Reading mutations in a nanobody against a DUF4178 protein

The target, a DUF4178 domain-containing protein from Halobacteria: MQPTMSGTFRVLPGRDDGEWLFLDVESADPTYLPRSGHDAAGVADLEPGYRVDAAVEWRDDDPVVVDLDVRDGTLFEFVDGTDTVFEAAEETWLNARADNAGMNADVTYGTDGDANGVVYTFAEQGGERDLFAEFRDGVRPLDPLIARLAEGEEPPFEVFVIRPAAEPFVIVYLVIEKGGLLANTVRDTYDCPRADDAE

The starting nanobody: QVQLQESGGGLEQPGGSLRLSCATSGVGFRIESMGWYRQAPGKQRELVATFAVVDPNQYADFVEGRFTISRDNAKNTVYLQMNGLRPEDTAVYYCHAFLFDPRRFKFGHYWGQGTQVTVSS

A model of the two together, with the target as the first chain:
Amino acid sequence: MQPTMSGTFRVLPGRDDGEWLFLDVESADPTYLPRSGHDAAGVADLEPGYRVDAAVEWRDDDPVVVDLDVRDGTLFEFVDGTDTVFEAAEETWLNARADNAGMNADVTYGTDGDANGVVYTFAEQGGERDLFAEFRDGVRPLDPLIARLAEGEEPPFEVFVIRPAAEPFVIVYLVIEKGGLLANTVRDTYDCPRADDAE
Amino acid sequence: QVQLQESGGGLEQPGGSLRLSCATSGVGFRIESMGWYRQAPGKQRELVATFAVVDPNQYADFVEGRFTISRDNAKNTVYLQMNGLRPEDTAVYYCHAFLFDPRRFKFGHYWGQGTQVTVSS
């Protein structure tokens, strides 16, 4: 009997561009697998941020996806070394400084007064820790933050992990509407490719 | 609406132990982070230990492995186990919570009133 696993996973970039990371949304256990060579269709077409149900078999210790269902198409974007910090993130950071808090968050609103996102700021800790890479590599799971938003809003979302070049913090911006005005504004601002929604 | 109630402080000898507790009131809130801070007379308030939804247990360097933060989700209570107490640990210890209210779609920072820890030679 082949070792098998099934569950719900967050898709992240793997250790190189030929690999995915499936991060179990409940346990945060990582599974690295190639982007191709699976029984299930569509593994190569996944995007960072997707939430999937999957069944995985180990064949001679090689993981093979045997069943795949994309539950939602939430997108993650990782942007390093940005020159600018948008006002809401700066205010969120500054409001935490008086208490020496390691994190803060606030809701952002569109011009119509409707909530359009949640901005988190996380202090870079002393030493040589790389908080941005910890988010990217699944060492710090983003799913608990997404779960909070999903209590009141329907996925899919767009999630931007941004490290400003000259600031002592990392931003996680959860944008409520995938492909909407705010998400595309953030992508244009930071020279991210737009989500390819030609379909 | 949200109230944090600390307990467990007191007088102890060097090398002794204390366990601080922080009970959280407030129905329907989600924890983003919780932790313990301390403030000695004439000093600024400083972080002791914290956990966050995206990062379990973080400790200030001065803790040096002597303190452990933990939680009992059934009781909505956070603890600080303090072992190997030293006179320089003497301070008022404050519970802090950063909470999300999904019904109001709002965040808030909340502080307890503090509990005194005194370590005397």

The site on the target includes strands carrying Met103 to Val107, Val118, Tyr120 and Phe122, and a helical stretch carrying Pro144, Leu145, Arg148 and Glu151. The nanobody approaches with its three binding loops, CDR1, CDR2 and CDR3, and is numbered sequentially rather than by an antibody scheme.

Every structure here, and every gain, loss or lack of change, is a computed estimate and not a measurement. Each variant is made from, and compared with, the working design, meaning the best so far.

1. Suppose someone swaps in F107I, where the binder's CDR3 lays Phe107 across the target's Ala105, Asp106, Val107, Val118 and Tyr120. Would that be an upgrade for binding? Prediction: no, a downgrade. Isoleucine keeps the first three contacts but loses Val118 and Tyr120, so this patch probably needs the reach of the ring.

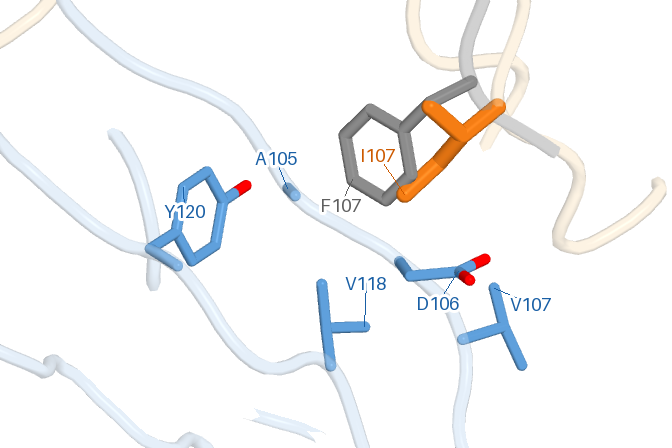
F107I beside target Ala105 to Val107, Val118 and Tyr120, with the old side chain gray, the new one orange and target residues blue. In every panel, a dashed line is a polar contact in that particular model; some don't hold up in repeat predictions, and the text doesn't count them.

2. Phe100 of CDR3 rests against the target's Arg148. Will the target be bound less tightly after F100R? Prediction: yes, less tightly. The new arginine still packs on Arg148, hydrogen-bonds to its backbone and forms a salt bridge with target Glu151, while binder Glu32 stops packing on target Tyr120. Those polar gains may not repay the cost of losing a ring and bringing two positive charges together.

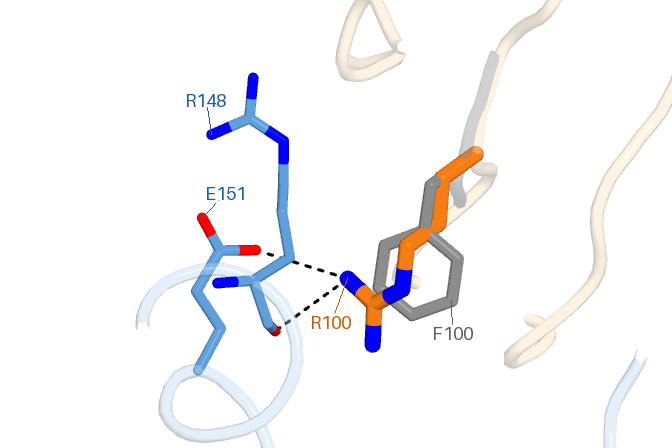
F100R with target Arg148 and Glu151.

3. Ile31 of CDR1 hydrogen-bonds through its backbone to the target's Arg148. In which direction, if any, does I31N move binding? Prediction: downward, as binding deteriorates. Asn31 makes no lasting contact with the target. Since the lost bond belongs to the backbone, a nonpolar side chain may help indirectly by holding the loop in shape.

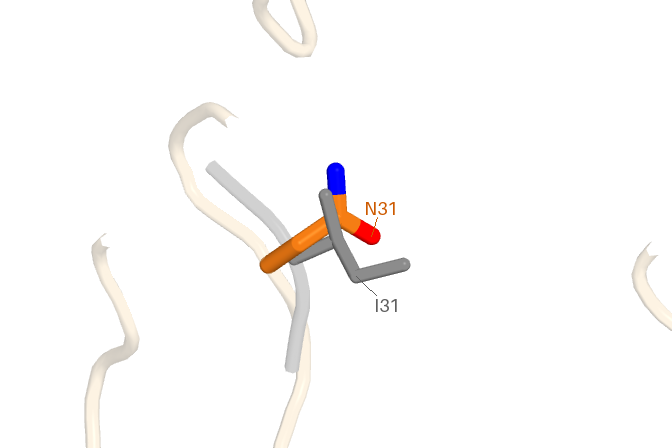
I31N, with no target residue near enough to be drawn.

4. In CDR1, Glu32 packs on and hydrogen-bonds to target Tyr120 and pairs with Arg148. In CDR3, Phe98 covers target Met103, Asn104 and Ala105, and Phe100 meets Arg148. Is E32Y with F98Y and F100W expected to enhance or reduce affinity? Prediction: reduce it, by a lot. The model finds no convincing placement for the binder. Three larger side chains could crowd the interface, but none can be blamed individually.

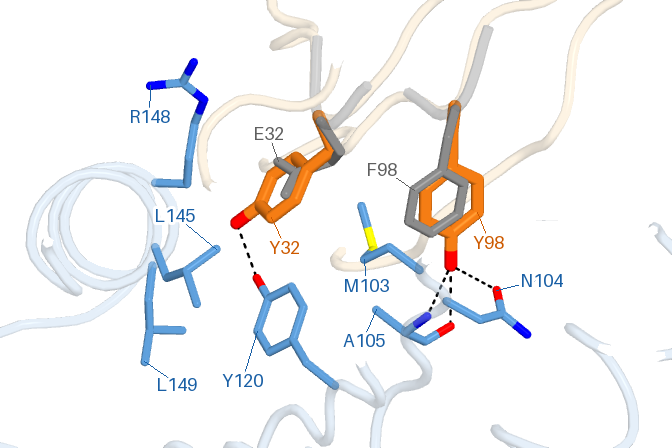
E32Y and F98Y near target Met103 to Ala105, Tyr120, Leu145, Arg148 and Leu149.

5. Val53 of CDR2 touches target Pro144, Phe98 covers target Met103 to Ala105, and Phe105 of CDR3 contacts target Val107, Ala115, Val118 and Leu149. What do V53L, F98W and F105L together do to the interaction? Prediction: they loosen it. Leu53 adds a contact with Arg148, but Trp98 keeps only Ala105, and Leu105 only Val107 and Ala115. Binder Ser33 also leaves Met103. Poorer coverage of the strands is a plausible cause, though this variant cannot separate the mutations.

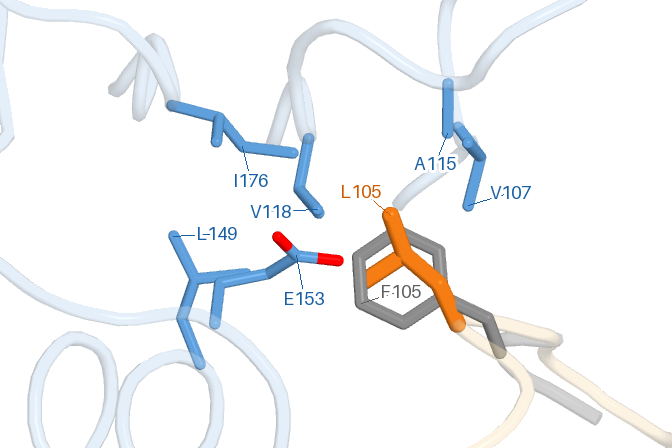
F105L among target Val107, Ala115, Val118, Leu149, Glu153 and Ile176.

6. Gln58 of CDR2 hydrogen-bonds to the target's Arg129. Does binding get worse or better with Q58S? Prediction: most likely neither. The shorter serine loses that bond and only grazes target Gln125, suggesting that the bond contributes little. The starting sequence remains the working design.

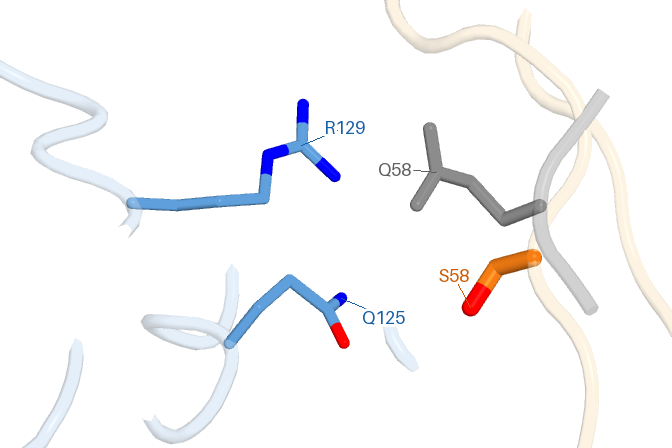
Q58S with target Gln125 and Arg129.

7. Suppose I31W goes into CDR1, where isoleucine offers only its backbone bond to target Arg148. Would that be an upgrade? Prediction: no, more of a wash. Tryptophan preserves the bond and adds no contact. Set beside asparagine, it suggests that nonpolar character matters more here than size.

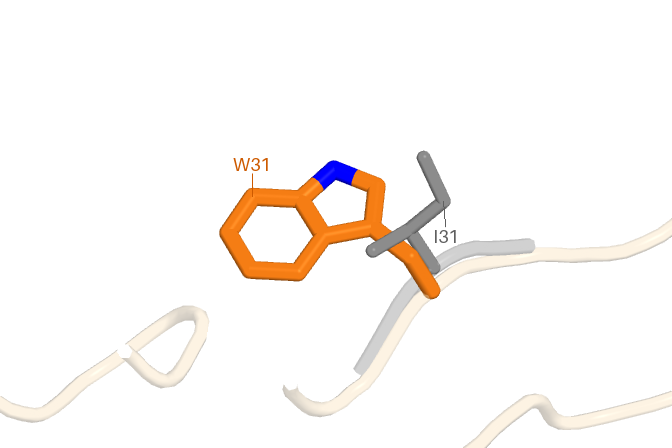
I31W, with no target residue within drawing range.

8. Arg30 of CDR1 packs on target Arg148 and forms a salt bridge with Glu151. Phe98 lies on target Met103 to Ala105, and Phe105 on target Val107, Ala115, Val118 and Leu149. Will the target be held less tightly after R30L, F98G and F105Y? Prediction: yes, much less tightly. No reliable bound arrangement emerges. Removing a salt bridge, deleting a ring and putting a hydroxyl among nonpolar residues could each contribute.

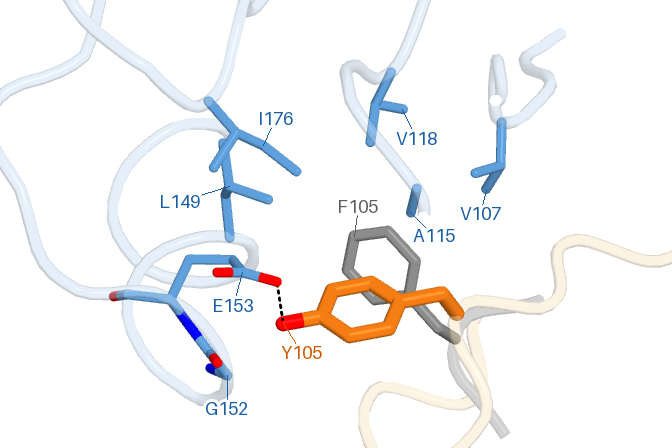
F105Y among target Val107, Ala115, Val118, Leu149, Gly152, Glu153 and Ile176.

9. Now F105L comes alone, replacing the CDR3 ring that touches target Val107, Ala115, Val118 and Leu149. Which way does binding move? Prediction: upward, and F105L enters the working design. Leucine keeps only Val107 and Ala115. Binder Pro102 gains target Glu151, while several CDR2 contacts disappear. The contacts do not readily explain the improvement, but it suggests that the loss in variant 5 involves V53L, F98W or the combination.

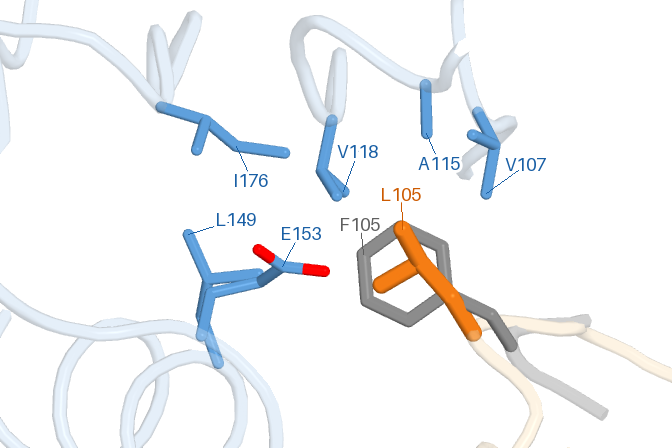
F105L with target Val107, Ala115, Val118, Leu149, Glu153 and Ile176.

10. Binder Arg30 still packs on target Arg148 and pairs with Glu151. Is R30Y expected to enhance or reduce affinity? Prediction: neither, so it is not adopted. Tyrosine packs on both residues and hydrogen-bonds to Glu151, apparently a fair exchange for the salt bridge.

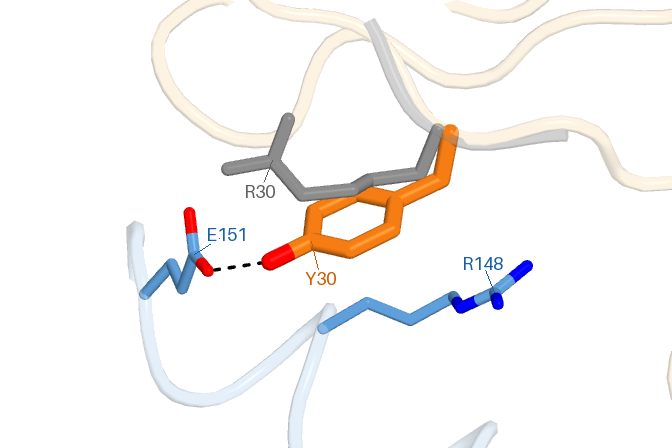
R30Y with target Arg148 and Glu151.

11. Ser33 of CDR1 touches target Met103. In CDR2, Val54 packs on target Phe122, Phe135, Pro144 and Leu145 and makes a backbone hydrogen bond to Arg140, while Pro56 rests on target Arg129 and Arg140. What do S33Y, V54L and P56N do to the interaction? Prediction: nothing notable, as the interaction holds. Tyr33 adds target Ala101, and Leu54 keeps valine's contacts and also packs on Arg140. Asn56 hardly reaches either arginine, so gains and losses may cancel.

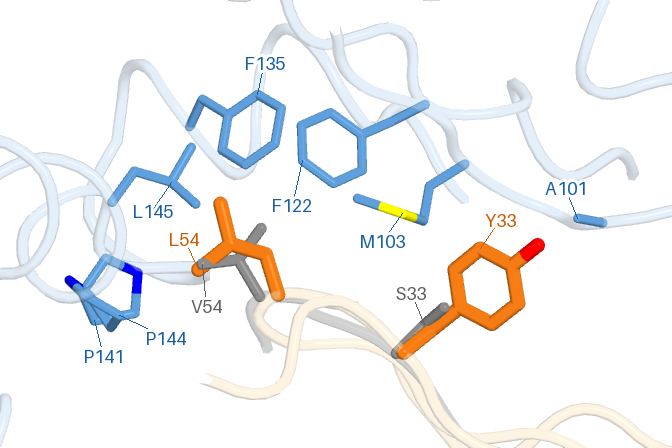
V54L and S33Y with target Ala101, Met103, Phe122, Phe135, Pro141, Pro144 and Leu145.

12. In the working design, Asp55 of CDR2 forms a salt bridge with target Arg129. Does binding get worse or better with D55A? Prediction: better, most likely, and D55A joins F105L. Alanine packs on target Phe122, and binder Pro56 reaches target Gln125, although Val54 loses its backbone bond to Arg140. A methyl group probably suits the edge of this nonpolar patch better than a carboxylate, which is costly to strip of water.

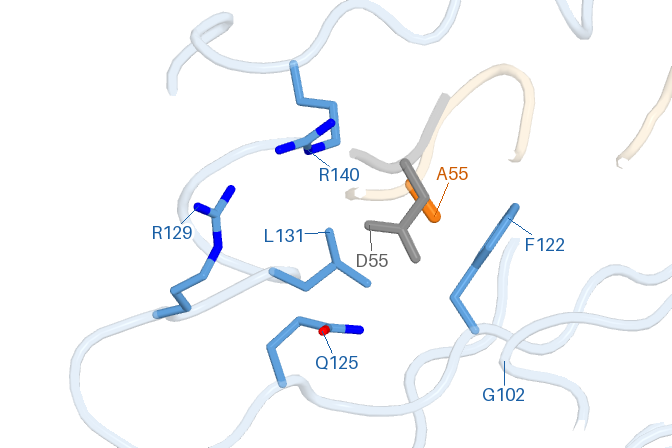
D55A with target Gly102, Phe122, Gln125, Arg129, Leu131 and Arg140.

13. Suppose F107I is made on this new background, where the CDR3 ring covers target Ala105, Asp106, Val107 and Val118. Would it be an upgrade? Prediction: no, a downgrade. Isoleucine again falls short of Val118. The same result on two backgrounds strengthens the case for a broad, flat side chain here.

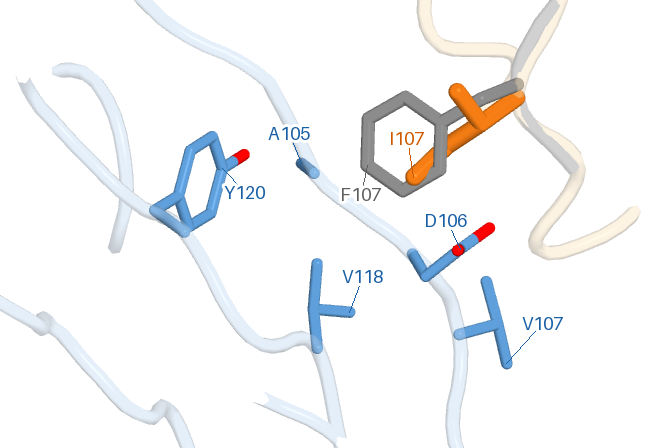
F107I with target Ala105 to Val107, Val118 and Tyr120.

14. Binder Ile31 retains its backbone bond to target Arg148. Will the target be bound less tightly after I31V? Prediction: no, about equally tightly. Valine keeps the bond, as tryptophan does and asparagine does not, which fits a role for a nonpolar side chain in supporting CDR1.

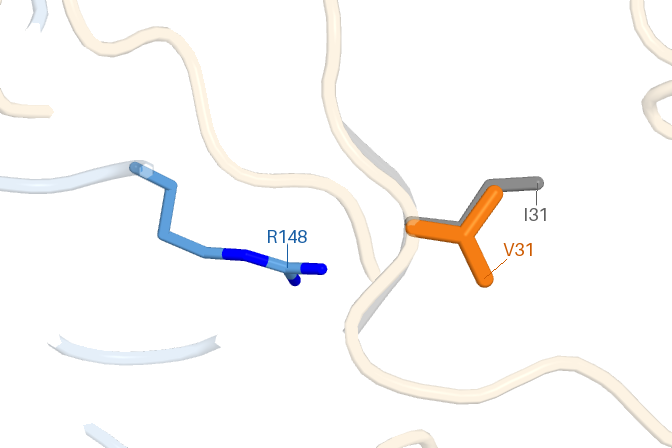
I31V with target Arg148.

15. Val53 of CDR2 now touches target Arg148. In which direction does V53I shift binding? Prediction: in no clear direction, so valine stays. Isoleucine keeps Arg148 and adds target Pro144 and Leu145. Touching more of the helix seems to bring no benefit in itself.

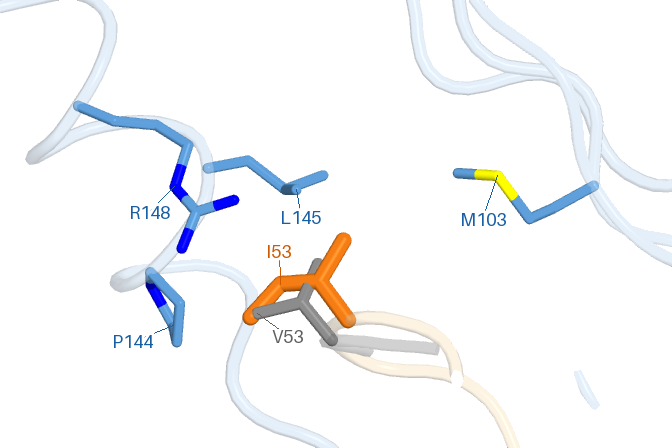
V53I with target Met103, Pro144, Leu145 and Arg148.

16. Binder Arg30 packs on target Arg148 and pairs with Glu151. Binder Glu32 packs on target Tyr120 and Arg148, hydrogen-bonding to the first and forming a salt bridge with the second. Ala52 of CDR2 just brushes target Met103. Is R30Y with E32Q and A52I expected to enhance or reduce affinity? Prediction: enhance it, and all three enter the working design. Tyr30 repeats its contacts from variant 10, Gln32 keeps the Tyr120 bond and packs on Met103, and Ile52 meets target Gly102, Met103 and Phe122. Both salt bridges go, as does the backbone bond from Ile31. Fuller packing around Met103 may be responsible, since R30Y alone is neutral on an earlier background, but no mutation can take sole credit.

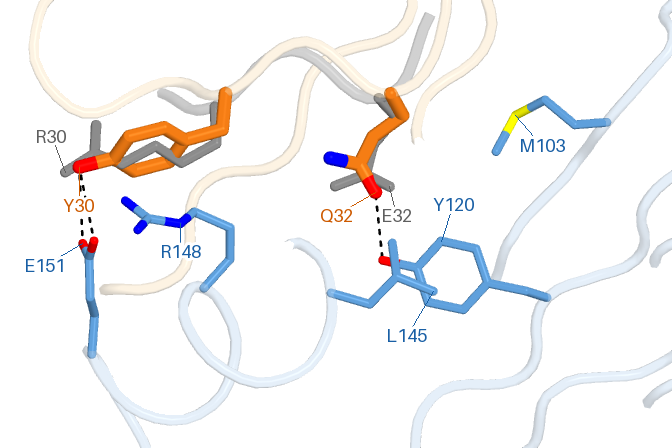
E32Q and R30Y with target Met103, Tyr120, Leu145, Arg148 and Glu151.

17. Binder Tyr30 packs on target Arg148 and Glu151 and hydrogen-bonds to the latter. What does Y30F do to the interaction? Prediction: nothing notable, and tyrosine stays. Phenylalanine keeps both packing contacts without the hydrogen bond, so the hydroxyl appears dispensable.

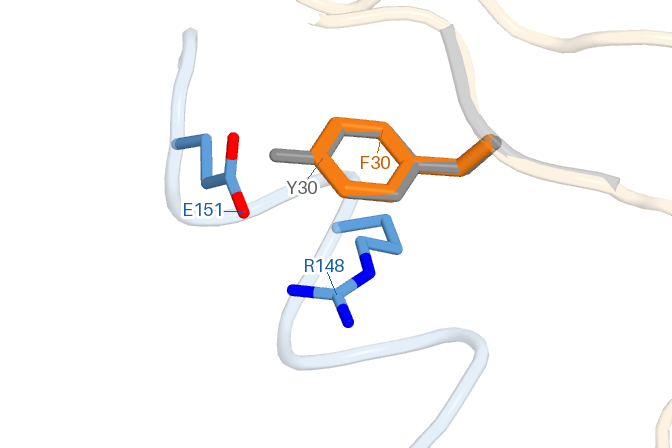
Y30F with target Arg148 and Glu151.

18. Pro56 of CDR2 packs on target Arg140 and makes a backbone bond to Gln125. In CDR3, Phe98 covers target Met103 to Ala105, and Phe100 rests on Arg148. Does binding get worse or better with P56V, F98D and F100G? Prediction: far worse, most likely. The model cannot place the binder with confidence. Losing two rings and putting a charge against the strand could explain this, though the proline change may also matter.

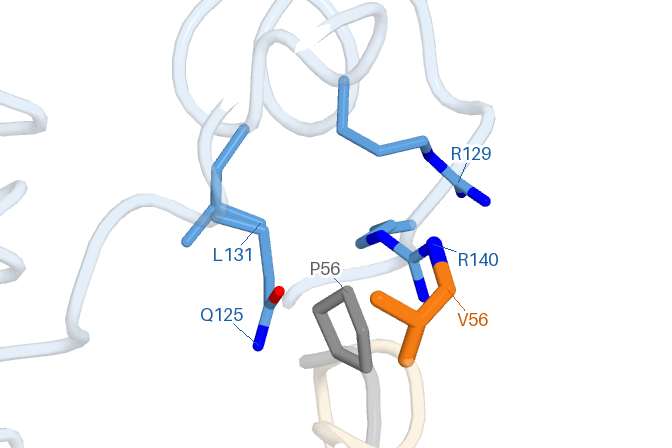
P56V with target Gln125, Arg129, Leu131 and Arg140.

The best design overall is variant 16, carrying R30Y, E32Q, A52I, D55A and F105L. It is predicted to bind far better than the starting nanobody, with a confidently modelled interface.

Its sequence: QVQLQESGGGLEQPGGSLRLSCATSGVGFYIQSMGWYRQAPGKQRELVATFIVVAPNQYADFVEGRFTISRDNAKNTVYLQMNGLRPEDTAVYYCHAFLFDPRRLKFGHYWGQGTQVTVSS

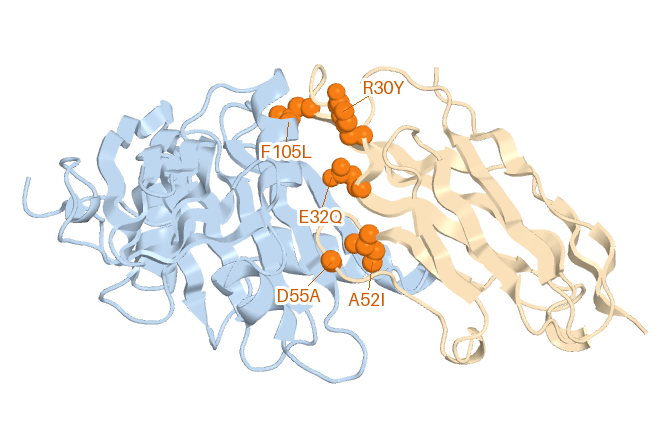
The whole final complex, with the target pale blue, the binder pale orange and the side chains that differ from the start as orange spheres.

What does this target want from a binder? The predictions favor nonpolar coverage of its strands and the neighboring helix. In CDR3, they favor phenylalanine at 107 over isoleucine, phenylalanine at 100 over arginine, and leucine at 105 over phenylalanine. Phe98 looks worth keeping on target Met103 to Ala105, although it is only ever changed alongside other residues.

In CDR2, the favored design has Ile52, Val54 and Ala55 gathered around target Phe122, with alanine preferred to aspartate at 55. Position 53 accepts valine or isoleucine, and 58 tolerates serine on the starting background. In CDR1, position 30 accepts arginine or an aromatic ring beside target Arg148 and Glu151, position 31 does best when nonpolar, and glutamine at 32 keeps the hydrogen bond to target Tyr120.

The predictions argue against asparagine at 31, against giving up the rings at 100 and 107, and against sweeping changes that include Phe98. They also warn against choosing a residue just because it offers a salt bridge or touches more of the target.